Fitting a nanobody to a methionine-rich helical surface

The site poses a mixed chemical problem. Its helices expose methionines, phenylalanines and a leucine, which offer greasy surface but little to fix a partner's orientation. Around them lie aspartates and arginines, which are costly to take out of water unless they find polar partners. A binder has to cover the first kind of surface while accommodating the second.

The target is a bacterial phosphoenolpyruvate-utilizing N-terminal domain-containing protein, possibly just one domain of it: ANAAIFEVHQMMLMDLDYVDSIKNIITTQEVNTEYAVATTGDNFSRMFASMDDAYMQGRAADVKDVSDRLLGILS

The binder is a nanobody, numbered sequentially along its chain, and it starts as: QVQLQESGGGLVQPGGSLRLSCAASGLISDNIMWSWYRQAPGKERELVATTISNGSFIQYADSVKGRFTISRDNAKNTVSLQMNSLKPEDTAVYYCNLIEVTDDDTNDYWGQGTQVTVSS

The two are predicted to dock like this:
Amino acid sequence: ANAAIFEVHQMMLMDLDYVDSIKNIITTQEVNTEYAVATTGDNFSRMFASMDDAYMQGRAADVKDVSDRLLGILS
Amino acid sequence: QVQLQESGGGLVQPGGSLRLSCAASGLISDNIMWSWYRQAPGKERELVATTISNGSFIQYADSVKGRFTISRDNAKNTVSLQMNSLKPEDTAVYYCNLIEVTDDDTNDYWGQGTQVTVSS
């Protein structure tokens, strides 16, 4: 697979409103950004991994990877 | 335990509309993902639409984009699928699916299915 395919996967993850979910947790639960990123990543990853759809199951790894990268930046 | 009840299926002519609903009882977490799947005779079950209760995530199968709209009412623990511009190839049993995430578990629940038939 070429790099464009992997970039499309990452762009589609952003289209899943991942960032909006993080912001919503911060504002409604009054928690810091690191907690919101960890919580959202775990919830989304477990949800996607459980779906009966191979495409969405593949998104579970993408969500975990993005969450881990963000947590590394915020540390 | 979580119970799912679908409703809204039926027989409709091509170009028509139907609205499916699914209600959940017994939920213990706000971290849930709603999905609609469908299975036509002789075919594998396929994802149609999905949404998450605590965010704005929505995803549709390519074959239904622009025609179907998933929506949820978190207060009533229901999800709906508005199906417009129906085609014969939309004929299937439609299943409501709910994935509930808690601290310790990920739980997967399915409705019994509701028949949608699009026929001239």

Every structure and every change in binding described here is computed, and none is measured. Each mutant is made from, and compared with, the best design so far, called the incumbent.

1. Phenylalanine in place of Asn54, in the binder's CDR2, is predicted to be harmless. The asparagine only grazes the target's Ser21, whereas the ring lies against its Phe44 and Met47. That looks like a sensible hydrophobic match, yet it brings no clear gain, and the starting design remains the incumbent.

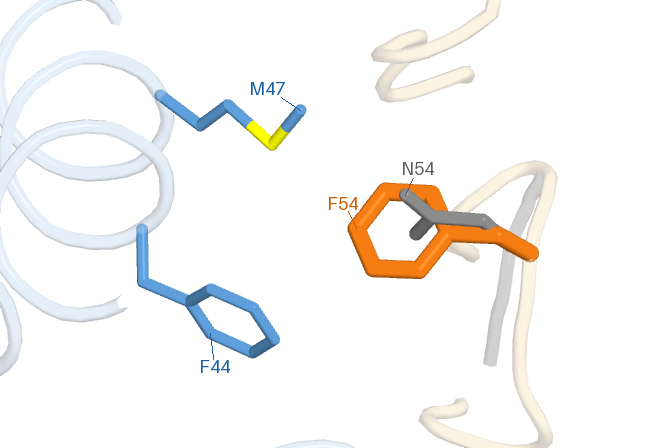
Phenylalanine in place of Asn54 near the target's Phe44 and Met47, with the old binder laid onto the new pose, the old side chain gray, the new one orange and target residues blue. The close-ups each come from a single predicted structure, whose polar contacts are dashed; the text follows the consensus of the predictions, so the two can differ.

2. With tyrosine in place of Phe57, also in CDR2, the prediction is of a helpful change. The phenylalanine rests on the target's Leu16, Phe48 and Met56, and the tyrosine keeps only the last two. No hydrogen bond appears for the added hydroxyl, so the contacts do not explain the gain. Tyr57 is carried forward.

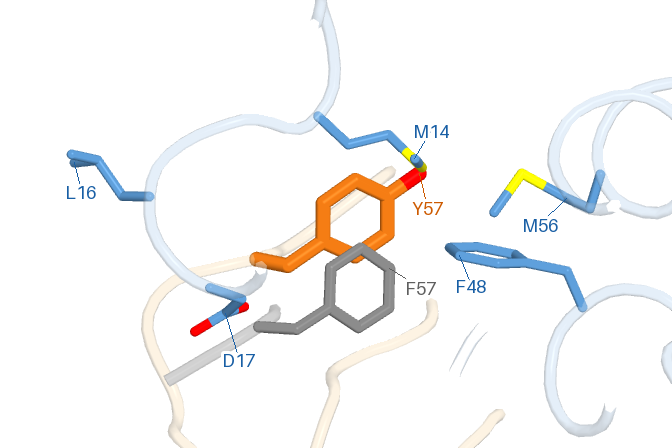
Tyrosine in place of Phe57, with the target's Leu16, Phe48 and Met56.

3. Isoleucine in place of Met33, in CDR1, comes out neutral in the prediction. Both side chains sit against the target's Met47, Phe48 and Met51. This patch apparently accepts a branched hydrocarbon as readily as a flexible thioether, and the incumbent keeps its methionine.

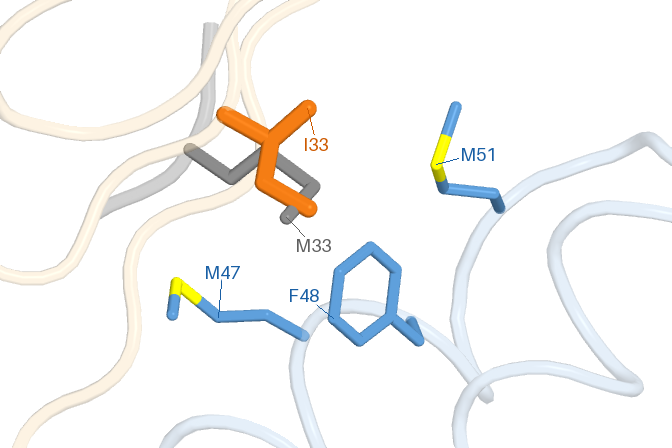
Isoleucine in place of Met33, with the target's Met47, Phe48 and Met51.

4. Lysine in place of Asn54 is predicted to be helpful. In the incumbent the asparagine skirts the target's Asp17 and Asp20; the lysine merely brushes Leu16 and forms no salt bridge. The binder's Ser56 trades its hydrogen bond to the target's Asp17 for a backbone-to-backbone bond with Asp15, while the binder's Ile99 leaves the target's Met47. A reseated loop, or positive charge near an acidic edge, may account for the gain. Lys54 joins the incumbent.

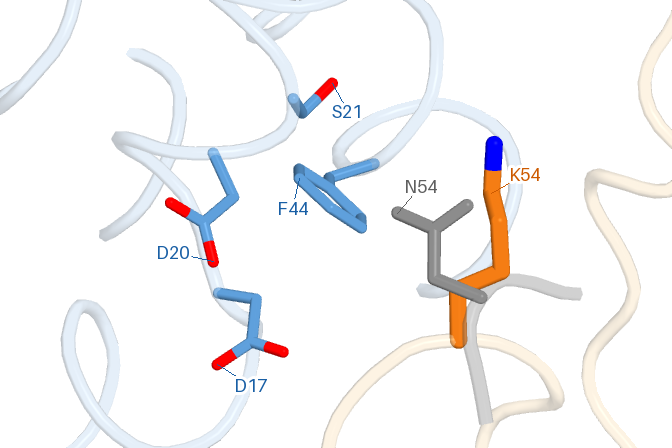
Lysine in place of Asn54, with the target's Asp17, Asp20, Ser21 and Phe44.

5. Next door, threonine in place of Gly55 is computed to be harmless. Glycine hardly reaches the target's Asp15 and Asp17, while threonine settles on its Leu16 and Phe44. The binder's Ile52 and Ser56 also gain contacts, though its Asn31 loses the target's Met47. Perhaps restricting a flexible turn offsets the extra packing. Glycine stays.

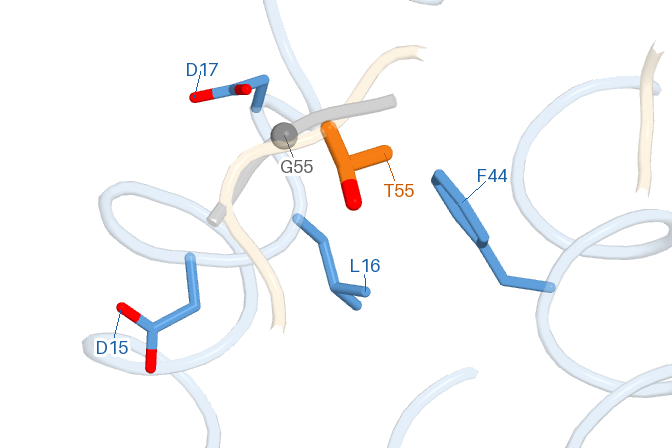
Threonine in place of Gly55, with the target's Asp15, Leu16, Asp17 and Phe44.

6. Restoring phenylalanine in place of Tyr57 makes no clear predicted difference. By now the tyrosine covers the target's Asp15, Leu16, Phe48 and Met56 and bonds to Asp15 backbone to backbone. Phenylalanine retains all of this and adds the target's Met11. With Lys54 present, then, the hydroxyl seems dispensable, although the incumbent keeps it.

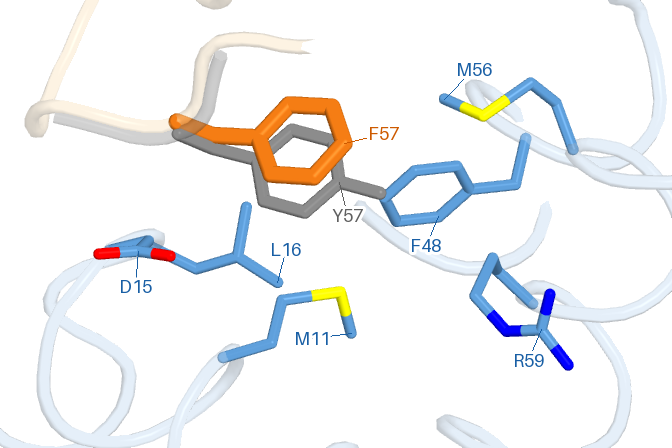
Phenylalanine in place of Tyr57, with the target's Met11, Asp15, Leu16, Phe48 and Met56.

7. Asparagine in place of Tyr57 is predicted to be harmful. The small amide hydrogen-bonds to the target's Asp15 but gives up the packing on Leu16, Phe48 and Met56. The backbone pairing of binder residues 56 and 57 with Asp15 also goes, and the target's Met47 exchanges the binder's Ile52 for Ile99. The ring probably both covers the patch and holds the loop in register, so tyrosine remains.

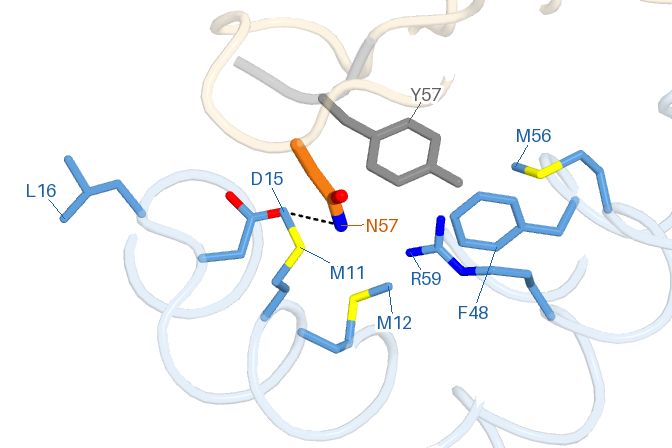
Asparagine in place of Tyr57, with the target's Asp15, Leu16, Phe48 and Met56.

8. In CDR3, asparagine in place of Thr102 is predicted to be harmless. Either residue hydrogen-bonds to the target's Arg46 through its own backbone, which probably explains why the side chain matters little. The incumbent is unchanged.

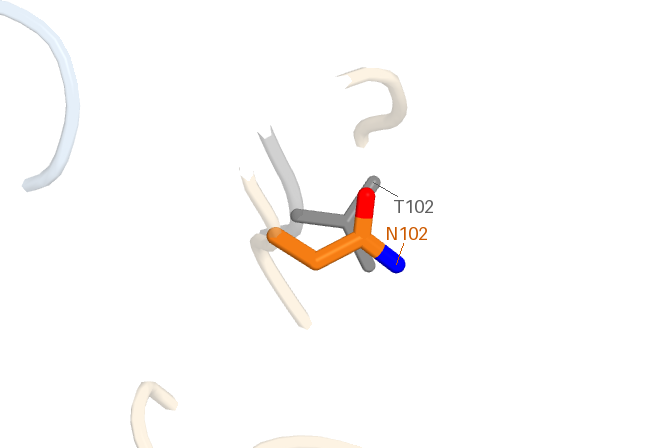
Asparagine in place of Thr102, with no target residue close enough to be drawn.

9. Glutamate in place of Asp105, further along CDR3, has a neutral computed effect. The backbone bond to the target's Arg46 survives, and the longer acid makes no salt bridge despite its extra reach. Aspartate is retained.

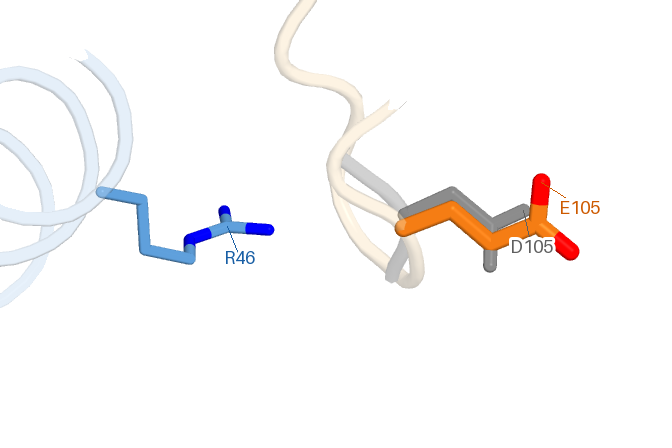
Glutamate in place of Asp105, with the target's Arg46.

10. For asparagine in place of Asp103, the prediction is a harmless replacement. Both residues lie at the fringe of the target's Arg46, so removing the charge from this CDR3 position breaks no close interaction. The incumbent stands.

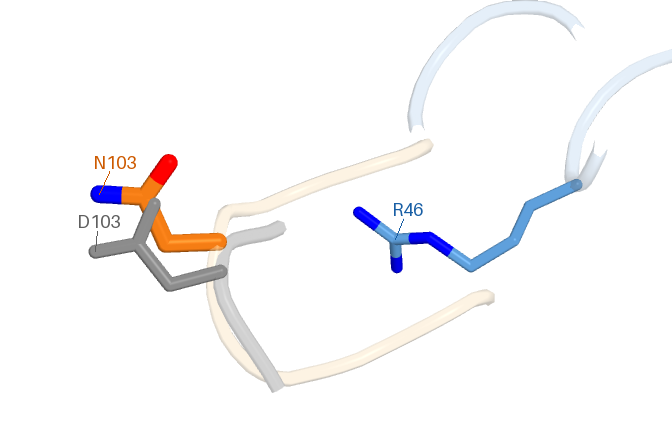
Asparagine in place of Asp103, with the target's Arg46.

11. Leucine in place of Ile52, in CDR2, leaves predicted binding about where it was. It preserves the packing on the target's Phe44 and Met47 and also reaches Asp17. Aliphatic bulk seems to suit this spot wherever the side chain branches, and isoleucine is kept.

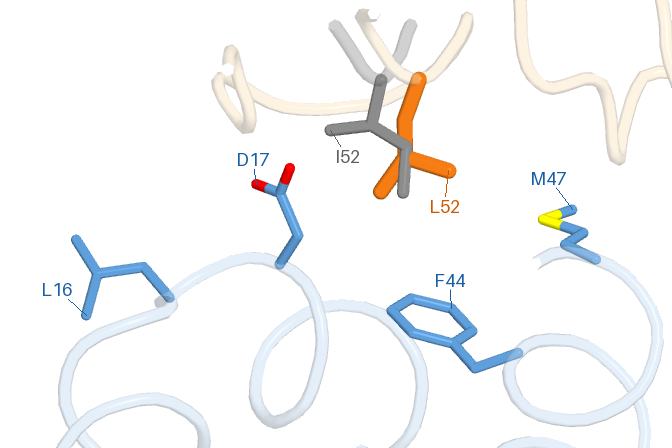
Leucine in place of Ile52, with the target's Asp17, Phe44 and Met47.

12. Glutamate in place of Asp103 is expected to be harmless. The added methylene brings a glancing approach to the target's Tyr35 alongside the existing one to Arg46. Neither amounts to a firm contact, and the replacement is not adopted.

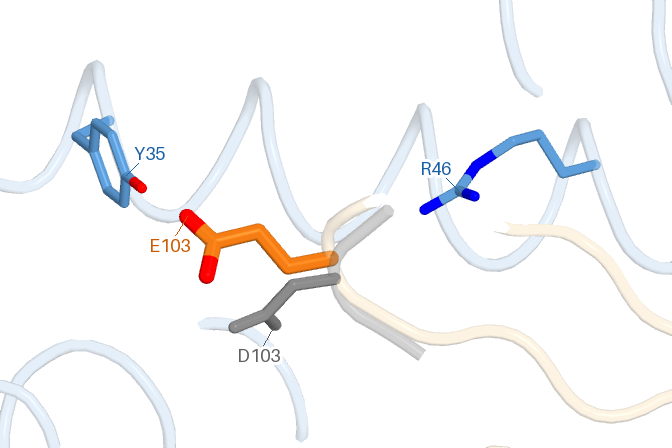
Glutamate in place of Asp103, with the target's Tyr35 and Arg46.

13. Putting arginine in place of Tyr57 is harmful, according to the prediction. Arginine forms a salt bridge with the target's Asp15 and contacts Asp17, but abandons Leu16, Phe48 and Met56. Packing shifts elsewhere too: the binder's Asn31 and Ile52 leave the target's Met47, and its Leu47 leaves Met56, though Ile52 and Ile99 find new contacts. As with asparagine, polar bonds appear to be poor compensation for the ring. Tyr57 stays.

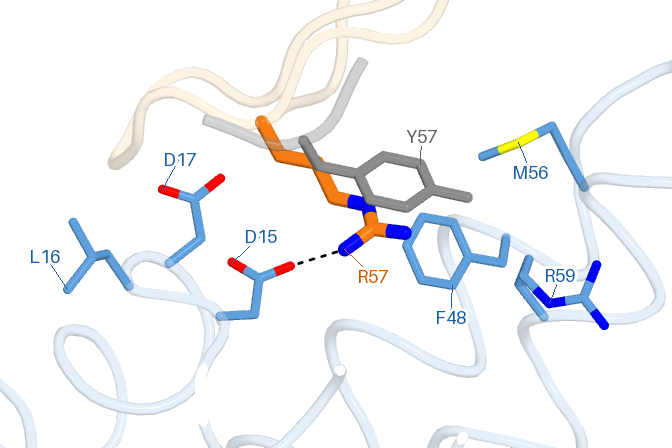
Arginine in place of Tyr57, with the target's Asp15, Leu16, Asp17, Phe48 and Met56.

14. Tyrosine in place of Asn31, in CDR1, is predicted to be neutral. Asparagine touches the target's Met47, and the ring extends this to Asn43 and Phe44. The binder's Gly55 also gains a backbone bond to the target's Asp17, and its Ile99 regains Met47. The contacts do not show why this broader footprint earns nothing, and asparagine remains.

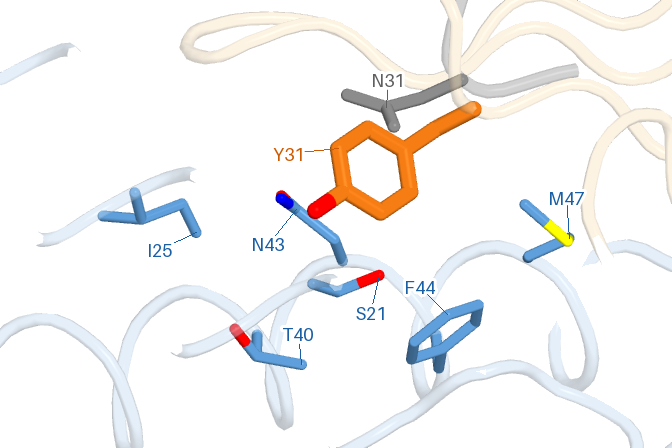
Tyrosine in place of Asn31, with the target's Asn43, Phe44 and Met47.

15. The computed effect of glutamine in place of Asp105 is harmless. The charge is gone, but the backbone still bonds to the target's Arg46. Together with the glutamate mutant, this suggests that the position contributes mainly through its main chain. The incumbent keeps aspartate.

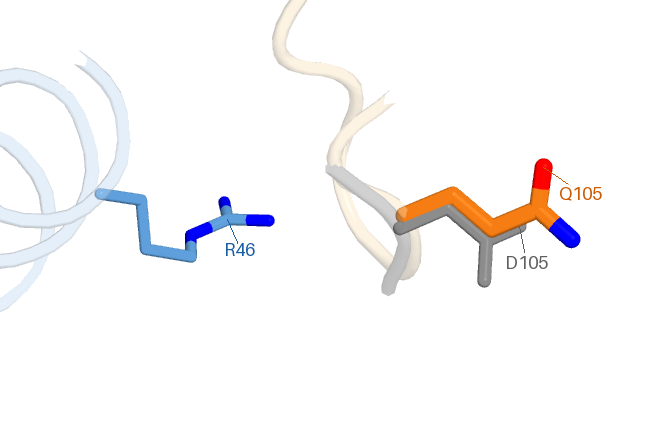
Glutamine in place of Asp105, with the target's Arg46.

16. Threonine in place of Ser56, in CDR2, is predicted to be helpful. It keeps serine's backbone pairing with the target's Asp15 and adds a further hydrogen bond to that residue. The binder's Gly55, Tyr57 and Thr106 pick up the target's Asp17, Met12 and Arg46, respectively, while its Met33 loses Met51. Threonine's branched side chain may steady the loop and orient the hydroxyl. This mutant becomes the incumbent.

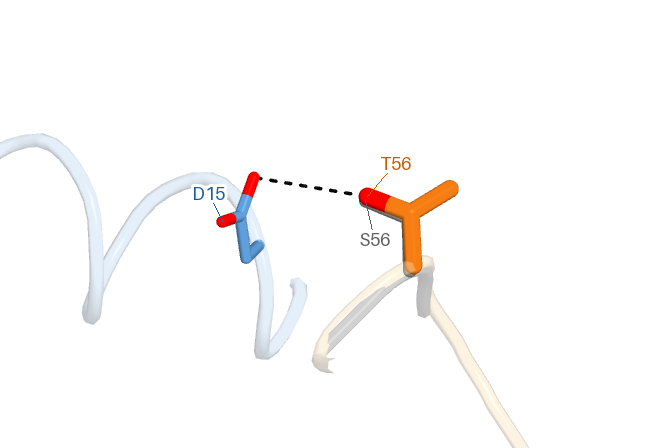
Threonine in place of Ser56, with the target's Asp15.

17. With asparagine in place of Ser35, at the end of CDR1, the predicted effect is harmful. Both residues only skim the target's Met51, and the binder's Met33 and Ile52 actually gain packing on the target's Met51 and Leu16, respectively. The contacts therefore do not explain the loss, though a larger polar group may be awkward to bury beside a methionine. Serine is retained.

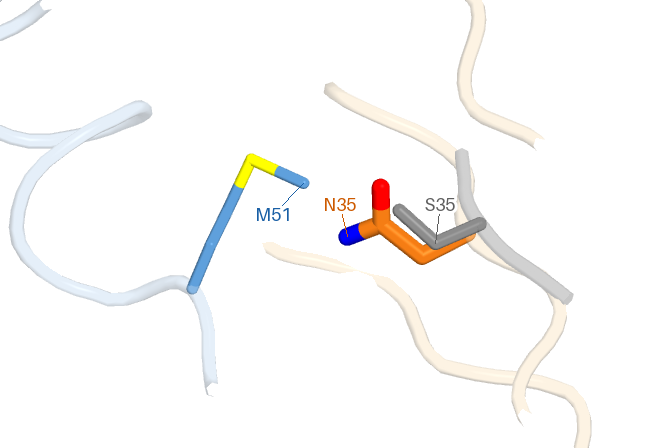
Asparagine in place of Ser35, with the target's Met51.

18. Asparagine in place of Asp104, in CDR3, is computed to be harmless. Acid and amide alike have only a marginal approach to the target's Arg46, so the charge seems to contribute little. The incumbent is unchanged.

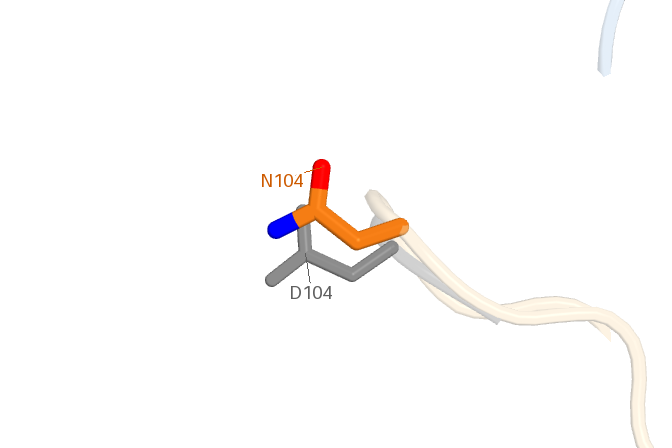
Asparagine in place of Asp104, with no target residue close enough to be drawn.

The best design overall is the mutant from paragraph 16, carrying Lys54, Thr56 and Tyr57, all in CDR2. It is predicted to bind far better than the starting design, and its interface is modelled with confidence: QVQLQESGGGLVQPGGSLRLSCAASGLISDNIMWSWYRQAPGKERELVATTISKGTYIQYADSVKGRFTISRDNAKNTVSLQMNSLKPEDTAVYYCNLIEVTDDDTNDYWGQGTQVTVSS

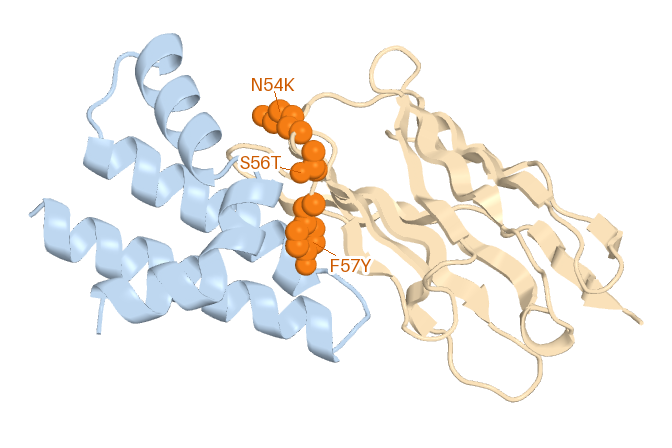
The whole final complex, with the target pale blue, the binder pale orange and the side chains that differ from the start as orange spheres.

The predictions favor, above all, an aromatic ring at binder position 57, covering the target's Leu16, Phe48 and Met56. Beside it they favor threonine at 56, with the loop's backbone paired to the target's Asp15, and lysine at 54, near the acidic edge. Hydrophobic side chains at binder positions 33 and 52 cover the target's Phe44, Met47 and Phe48, with some freedom of shape.

The rest of the modelled interface includes positions that were never varied, so their preferences are untested. The binder's Leu47, Thr50 and Ile99 surround the target's Met51, its Val101 lies on Met47, and its framework Tyr37 and Arg45 hold the target's Asp52. CDR3 engages the target's Arg46 largely through backbone bonds, and tolerates each polar replacement tried at positions 102 to 105.

The predictions argue against trading the ring at 57 for an amide or a positive charge, even one that bonds to the target's Asp15, and against enlarging the binder's Ser35 to asparagine. Extra packing from binder positions 31, 54 or 55 brings no clear predicted benefit, so a broader footprint alone is a poor guide on this surface.